# Fitting a minibinder to a FeoA-like domain

The binder covers a stretch of beta strands and a neighbouring hydrophobic helical patch on its target, a bacterial ferrous iron transporter FeoA-like domain-containing protein. The structures, and whether each change raises or lowers binding, are computed predictions that no measurement has checked.

Target: MFGFFRKTKTKQCDRNSLFGAEINKAYTIKSIDDGDKEMVHFLNTLGCYAGESITVVSVLSDTFVISIKDARYSIDSDLAKTVLLN

Starting 63-residue minibinder: QGYQFIPIVPPYHYIPIEVKKDMTEEEIQEIIREARKENPKAGLSDEMIEKYAKVIKLDLKNQ

The two are predicted to dock like this:
């Protein structure tokens, strides 16, 4: 029981999301952690849903270019953090 | 090359733009500003437009 020097991780550092993804590596989407059901539905219509492939192709600061089914989308980092990867 | 922006507020849809490799950042910004006029509720600030133009220019170089 001694030596419990607990380091509290931030939620951002603990999640495996597009935000931390390696550029030009294909990942499989695990889930979308966004509380807005309308946004989740919209992302699903683009092919951004569990089991589908997604790749980050360019990053600059807090903006991302992603590829889904060979279409390119520009999103911000807040949205990238909602897309969880296997 | 076509790019799509996902709006921050409802109604959610992508905002398509077409850019060419030889366009400058300023030219890309102008295209995005014109697209914003057609989609006024998309939540695209001037700061976001500048950032998106930069990452798109980088992406064009990476092709």

Each round mutates the template, the best binder so far.

## Round 1

What does P11->W + Y12->G + L58->N + D59->Y do to the starting design?

Result: Predicted affinity is far higher, making this the template. In the binder's second helix, Y59 trades a salt bridge with target R72 for a hydrogen bond and packing, and also lies against target V57 and V65. Binder N58 hydrogen-bonds to target S58. In the loop, G12 gives up tyrosine's contacts, while W11 reaches target R6 and D76. The pose shifts, bringing the binder's first strand against target R72, Y73 and S74. Better strand pairing and aromatic packing may both contribute, but no mutation is isolated.

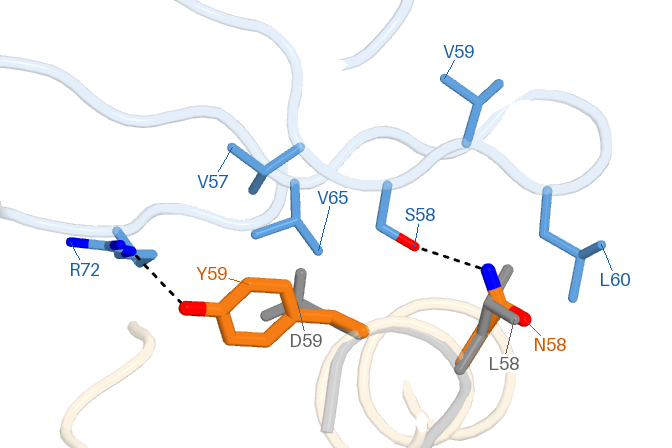
D59->Y and L58->N (old side chains gray, new orange) beside target V57, S58, V65 and R72 (blue). In every panel, a dashed line is a polar contact in that particular model; the text follows the consensus of the predictions, so the two can differ.

## Round 2

How does V9->H + W11->Y + K51->H + Y52->W fare?

Result: It underperforms badly in silico, and no reliable complex emerges. In the template, first-strand V9 sits among target F42, Y73, I75 and L79, a hydrophobic cluster that probably disfavours polar histidine. Tryptophan may also crowd the site of binder Y52, against target T63, S74 and I75.

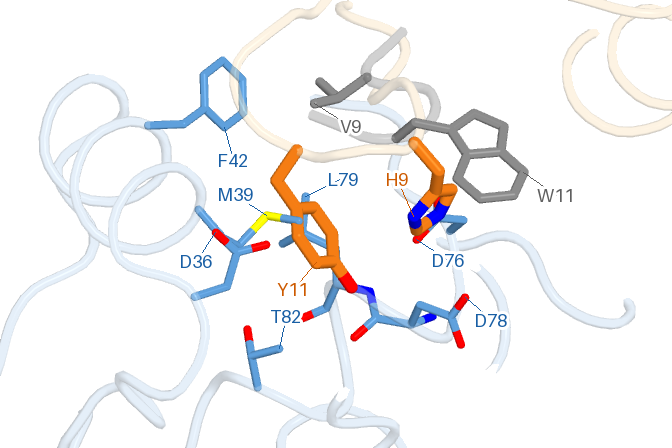
V9->H and W11->Y, overlaid on the template's pose, near target M39, F42 and L79.

## Round 3

What follows from G12->K + N58->S?

Result: Predicted affinity is essentially unchanged, so the template stays. Binder K12 forms salt bridges from the loop to target D36 and E38. However, the shorter serine loses the hydrogen bond to target S58, and binder W11 loses its backbone bond to target D76. Gains and losses may cancel.

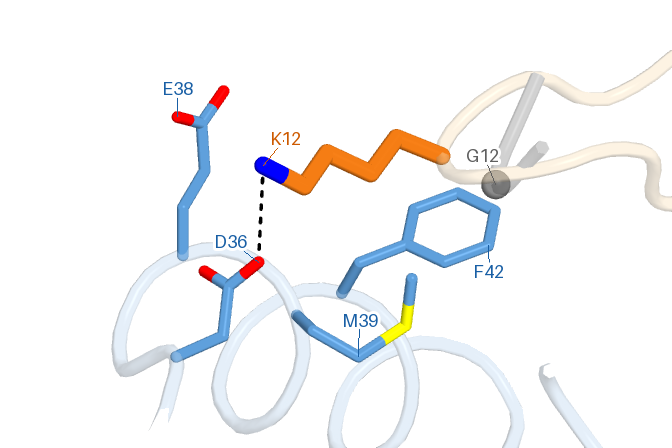
G12->K beside target D36, E38, M39 and F42.

## Round 4

Does I8->V + V9->I + K54->V + I56->T help or hurt?

Result: Predicted affinity is much lower, with no dependable binding mode. Template I8 and I56 both rest on target S74, and both shrink here, while position 9 grows within its hydrophobic cluster. The fit around the first strand may be sensitive even to small changes of shape.

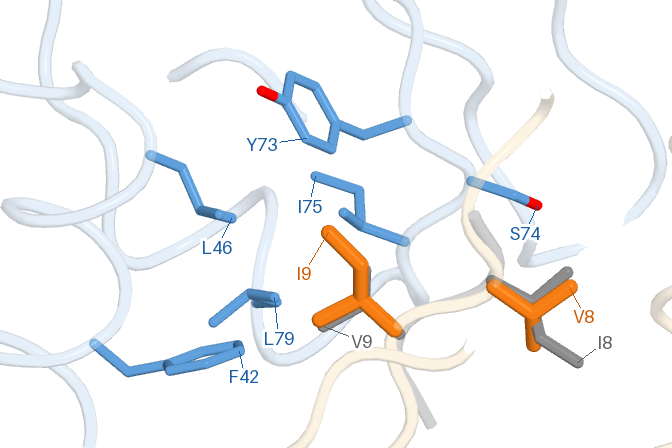
V9->I and I8->V near target F42, Y73, S74 and I75.

## Round 5

What is the effect of I6->L + I8->V in the first strand?

Result: The pair underperforms the template by a wide margin in silico. Binder L6 keeps target Y73 but loses R72. Although V8 pairs with the backbone of target S74, the second helix loses its backbone bonds to target S58. Beta-branched isoleucine favours strands more than leucine does, which could matter at position 6.

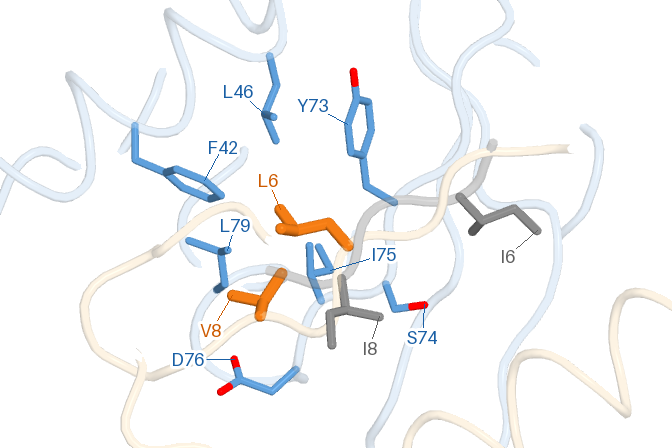
I6->L and I8->V near target Y73, S74 and I75, with the old binder overlaid on the new pose.

## Round 6

Where does F5->D + I8->R + P10->K + Y52->F lead?

Result: To far lower predicted affinity and an uncertain placement. Three charges enter the first strand, one replacing I8, which lay against target S74. Binder position 52 also loses its hydroxyl. Charges near the paired strands may be costly to desolvate, though the effects cannot be separated.

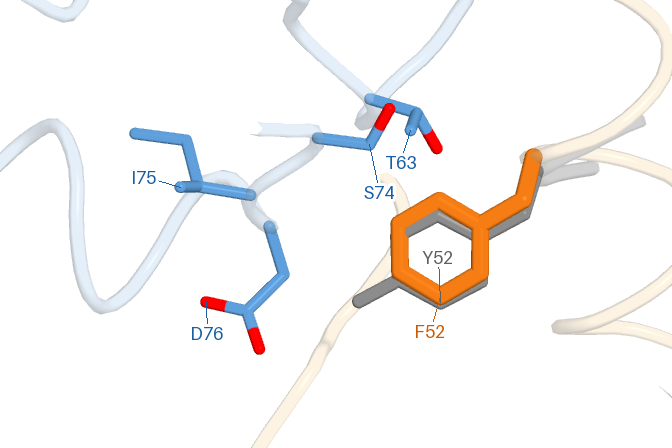
Y52->F, overlaid on the template's pose, beside target T63, S74, I75 and D76.

## Round 7

How does V9->P + W11->P + G12->Y + N58->L compare with the template?

Result: It greatly underperforms in silico and finds no convincing pose. Three mutations restore starting residues, one removing the asparagine that bonds to target S58. The other puts proline where binder V9 pairs with the backbone of target S74. Lacking an amide hydrogen, proline plausibly disrupts that pairing.

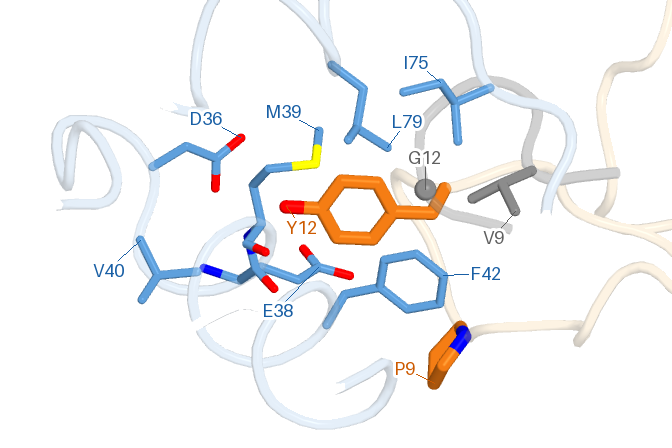
V9->P and G12->Y, overlaid on the template's pose, near target M39, F42, I75 and L79.

## Round 8

What happens with I8->Y + V9->S + K51->R + Y52->L?

Result: Predicted affinity is sharply lower, and the complex cannot be modelled with confidence. Small, polar serine probably fills the space beside target F42, I75 and L79 poorly. The binder also loses the ring lying against target T63 and gains bulk beside target S74.

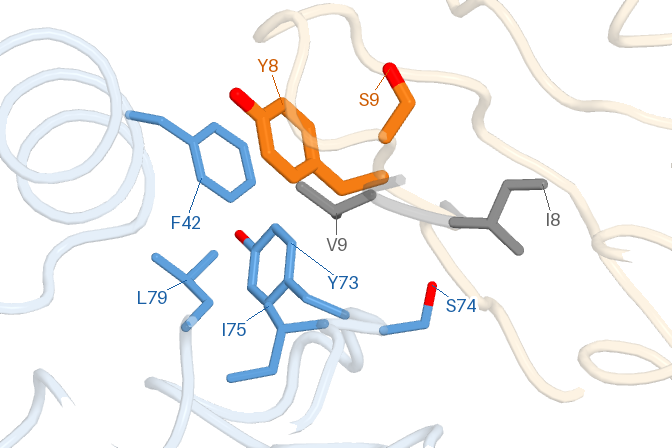
V9->S and I8->Y among target F42, Y73, S74, I75 and L79.

## Round 9

What does P7->A + I8->V + K54->A + I56->L bring?

Result: Much lower predicted affinity. Backbone pairing with target S74 moves from binder positions 7 and 9 to 6 and 8, and V8 now meets target F42, I75 and L79. The strand appears to slip by one residue into a less favourable alignment. In the second helix, L56 only grazes target S74.

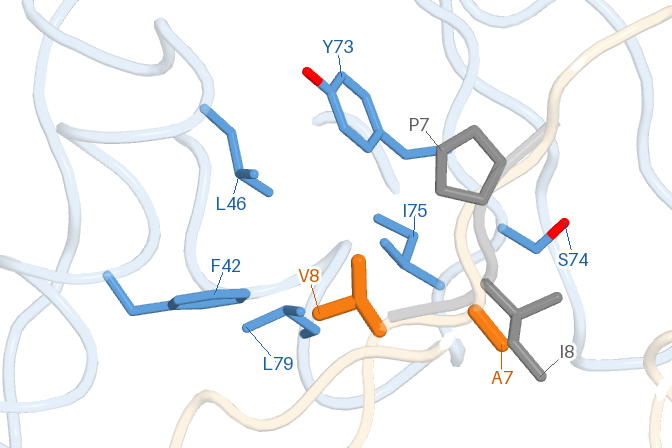
I8->V and P7->A near target F42, Y73, S74 and I75, with the old binder overlaid on the new pose.

## Round 10

How does P10->G + Y14->L fare?

Result: It outperforms the template in silico and replaces it. Second-strand L14 keeps tyrosine's contacts with target F42, L46 and Y73, and binder V9 now reaches target L46 too. G10, at the end of the first strand, only brushes the target. A smaller hydrophobe and a freer backbone may let the strands settle, despite lost contacts from binder W11 to target D76 and from binder I56 to target S74.

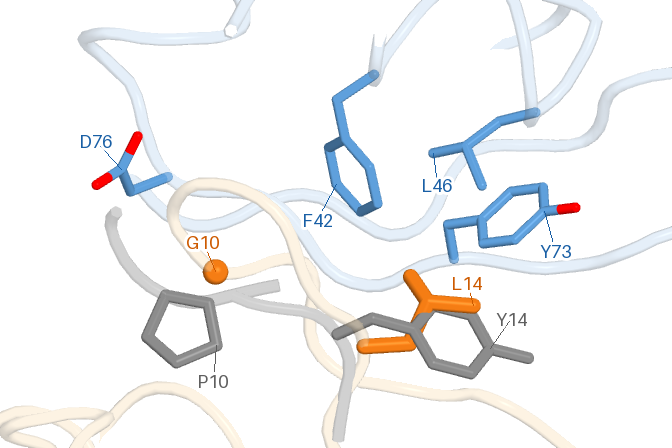
Y14->L and P10->G beside target F42, L46, Y73 and D76.

## Round 11

What comes of P7->L + W11->I + G12->V + L14->F?

Result: Predicted affinity is far lower. The pose shifts, and binder L7 no longer pairs with target S74. Binder F14 and V9 both lose target L46 and Y73. New contacts from binder Q4 and F5 to target R72 apparently cannot make up for the thinner hydrophobic packing.

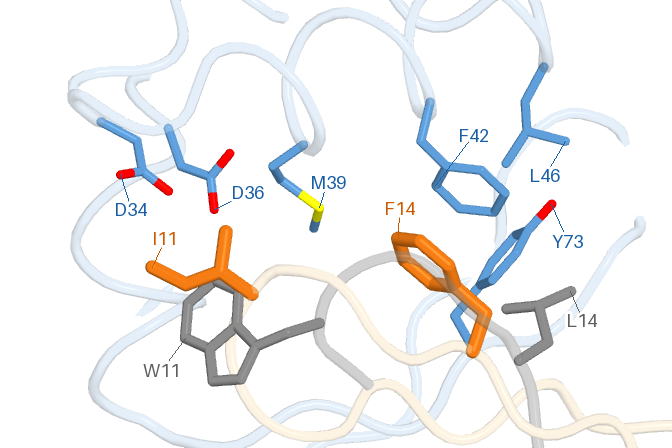
W11->I and L14->F near target M39, F42, L46 and Y73.

## Round 12

Does P7->D + I31->V help or hurt?

Result: In silico, it underperforms heavily. Binder D7 pairs with the backbone of target R72 and S74, but the pose moves and the second helix loses backbone bonds to target S58 and T63. Position 31, in the first helix, has no lasting target contact, so any effect there is presumably indirect. The contacts do not reveal which mutation is responsible.

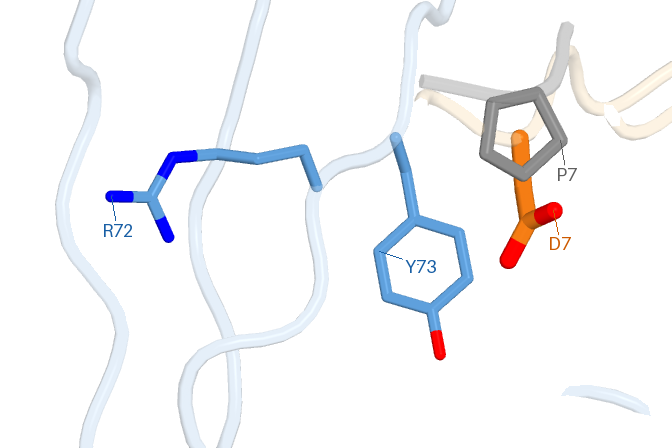
P7->D beside target R72 and Y73.

## Round 13

What is the effect of I6->L + G12->D + L14->K + M48->V?

Result: Predicted affinity is much lower, without a trustworthy pose. Lysine brings charge to where binder L14 meets target F42 and L46, a likely mismatch. Loop D12 could also be repelled by target D36 and E38, and I6->L recurs from round 5.

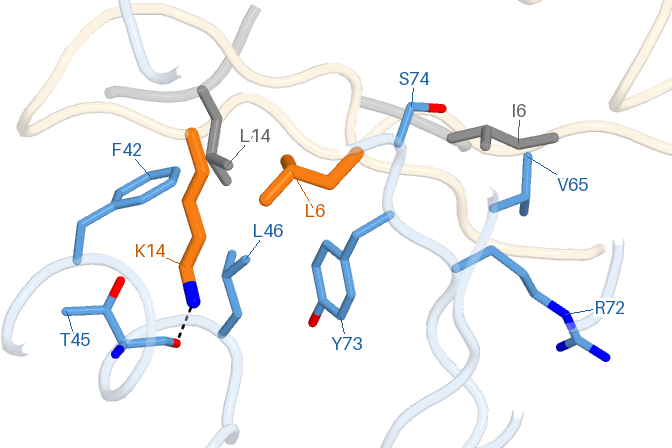
I6->L and L14->K near target F42, L46, R72 and Y73.

## Round 14

How does I6->Q + W11->I + H13->T + I56->N compare?

Result: The variant underperforms by a large margin in silico. Binder N56 gains a hydrogen bond to target S74, but its helix neighbours V55 and Y59 lose their backbone bonds to target S58. Binder Q6 loses target Y73, and I11 leaves target M39. The new polar contact seems too little compensation.

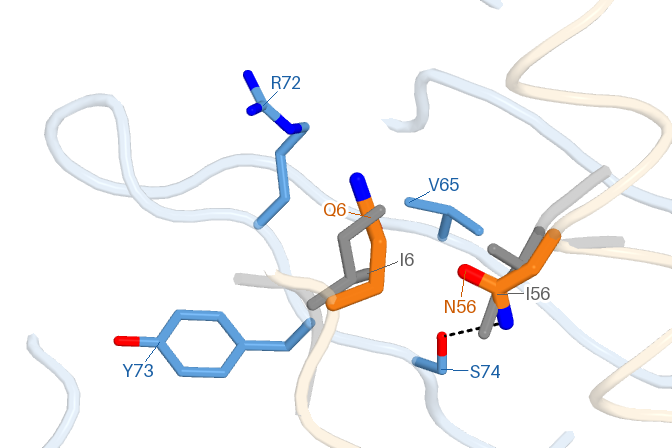
I6->Q and I56->N beside target V65, R72, Y73 and S74.

## Round 15

What happens with I6->V + Y52->W + V55->G + I56->K?

Result: Predicted affinity is far lower, and no credible complex appears. Template V55 nestles against target S58, V59, L60, T63, F64 and V65. Glycine removes that side chain and tends to destabilise helices, making it a likely cause, although bulkier W52 and charged K56 in the same helix may contribute.

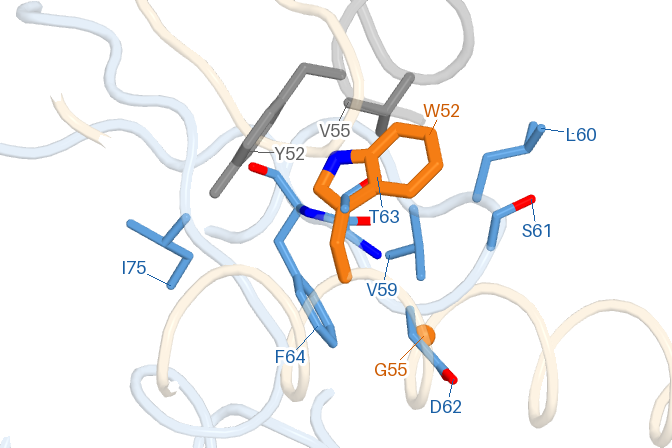
V55->G and Y52->W, overlaid on the template's pose, near target V59, L60, T63 and I75.

## Round 16

Where does V9->Q + G10->I lead?

Result: The pair strongly underperforms in silico. Binder Q9 retains backbone pairing with target S74 but loses target Y73 and I75, placing a polar amide against target F42, L46 and L79. Binder I10 finds no stable partner. This suggests that pairing also needs suitable side chains around it.

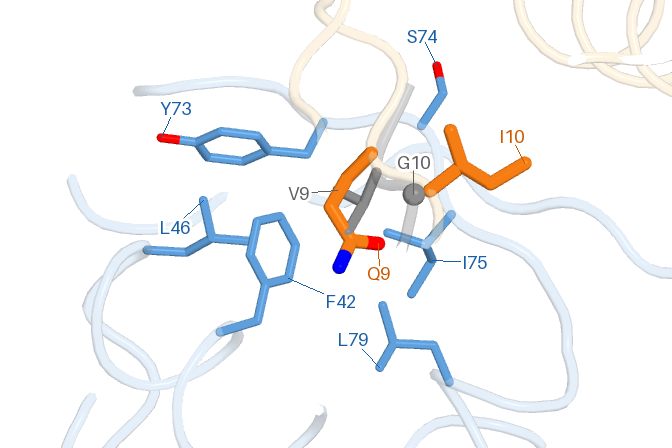
V9->Q and G10->I among target F42, L46, Y73, I75 and L79.

## Round 17

What follows from F5->Q + P7->D + W11->G + Y52->H?

Result: Predicted affinity is higher, and the variant becomes the template. Binder H52 preserves ring packing against target T63, S74 and I75 and adds a hydrogen bond to S74. Binder D7 pairs with target R72 and S74, while Q5 and G11 only skim the surface. Since P7->D also featured in the loss of round 12, its accompanying mutations seem to matter. H52 is a plausible contributor but is not tested alone.

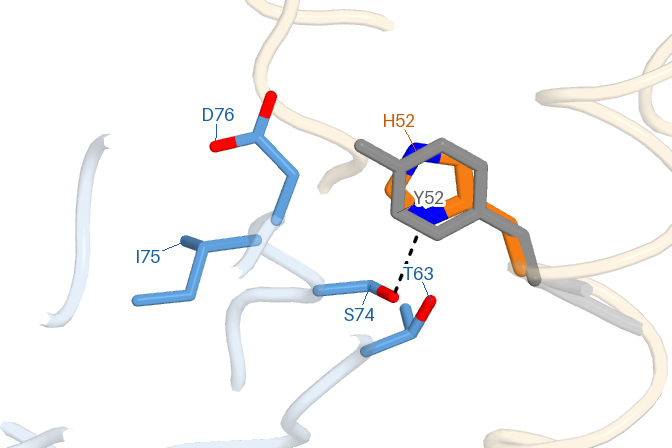
Y52->H beside target T63, S74, I75 and D76.

## What this target wants

The round 17 design is the best overall. It builds on rounds 1 and 10, has a confidently modelled interface and far outperforms the start in silico.

Final sequence: QGYQQIDIVGGGHLIPIEVKKDMTEEEIQEIIREARKENPKAGLSDEMIEKHAKVIKNYLKNQ

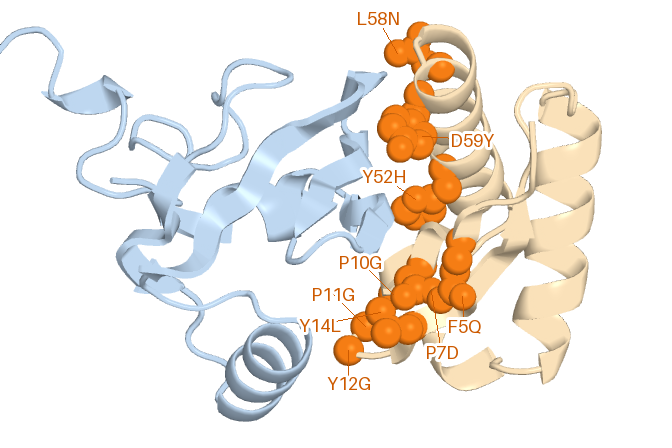
The final complex, with the target pale blue, the binder pale orange and side chains that differ from the start as orange spheres.

The predictions favour a binder strand whose backbone pairs with target R72 and S74 through positions 7 and 9, with isoleucines kept at 6 and 8. Modest hydrophobes, valine at 9 and leucine at 14, cover the patch formed by target F42, L46, Y73, I75 and L79.

On the binder's second helix, they favour a hydrogen-bonding ring at 52 and isoleucine at 56 beside target S74, valine at 55 against the target's strands, asparagine at 58 for target S58, and tyrosine at 59 across target V57, V65 and R72.

They argue against polar residues or proline at 9, charge at 14, glycine at 55, and changes that slide the strand or loosen the helix from target S58. Because the mutations come in groups, each of these preferences remains an inference.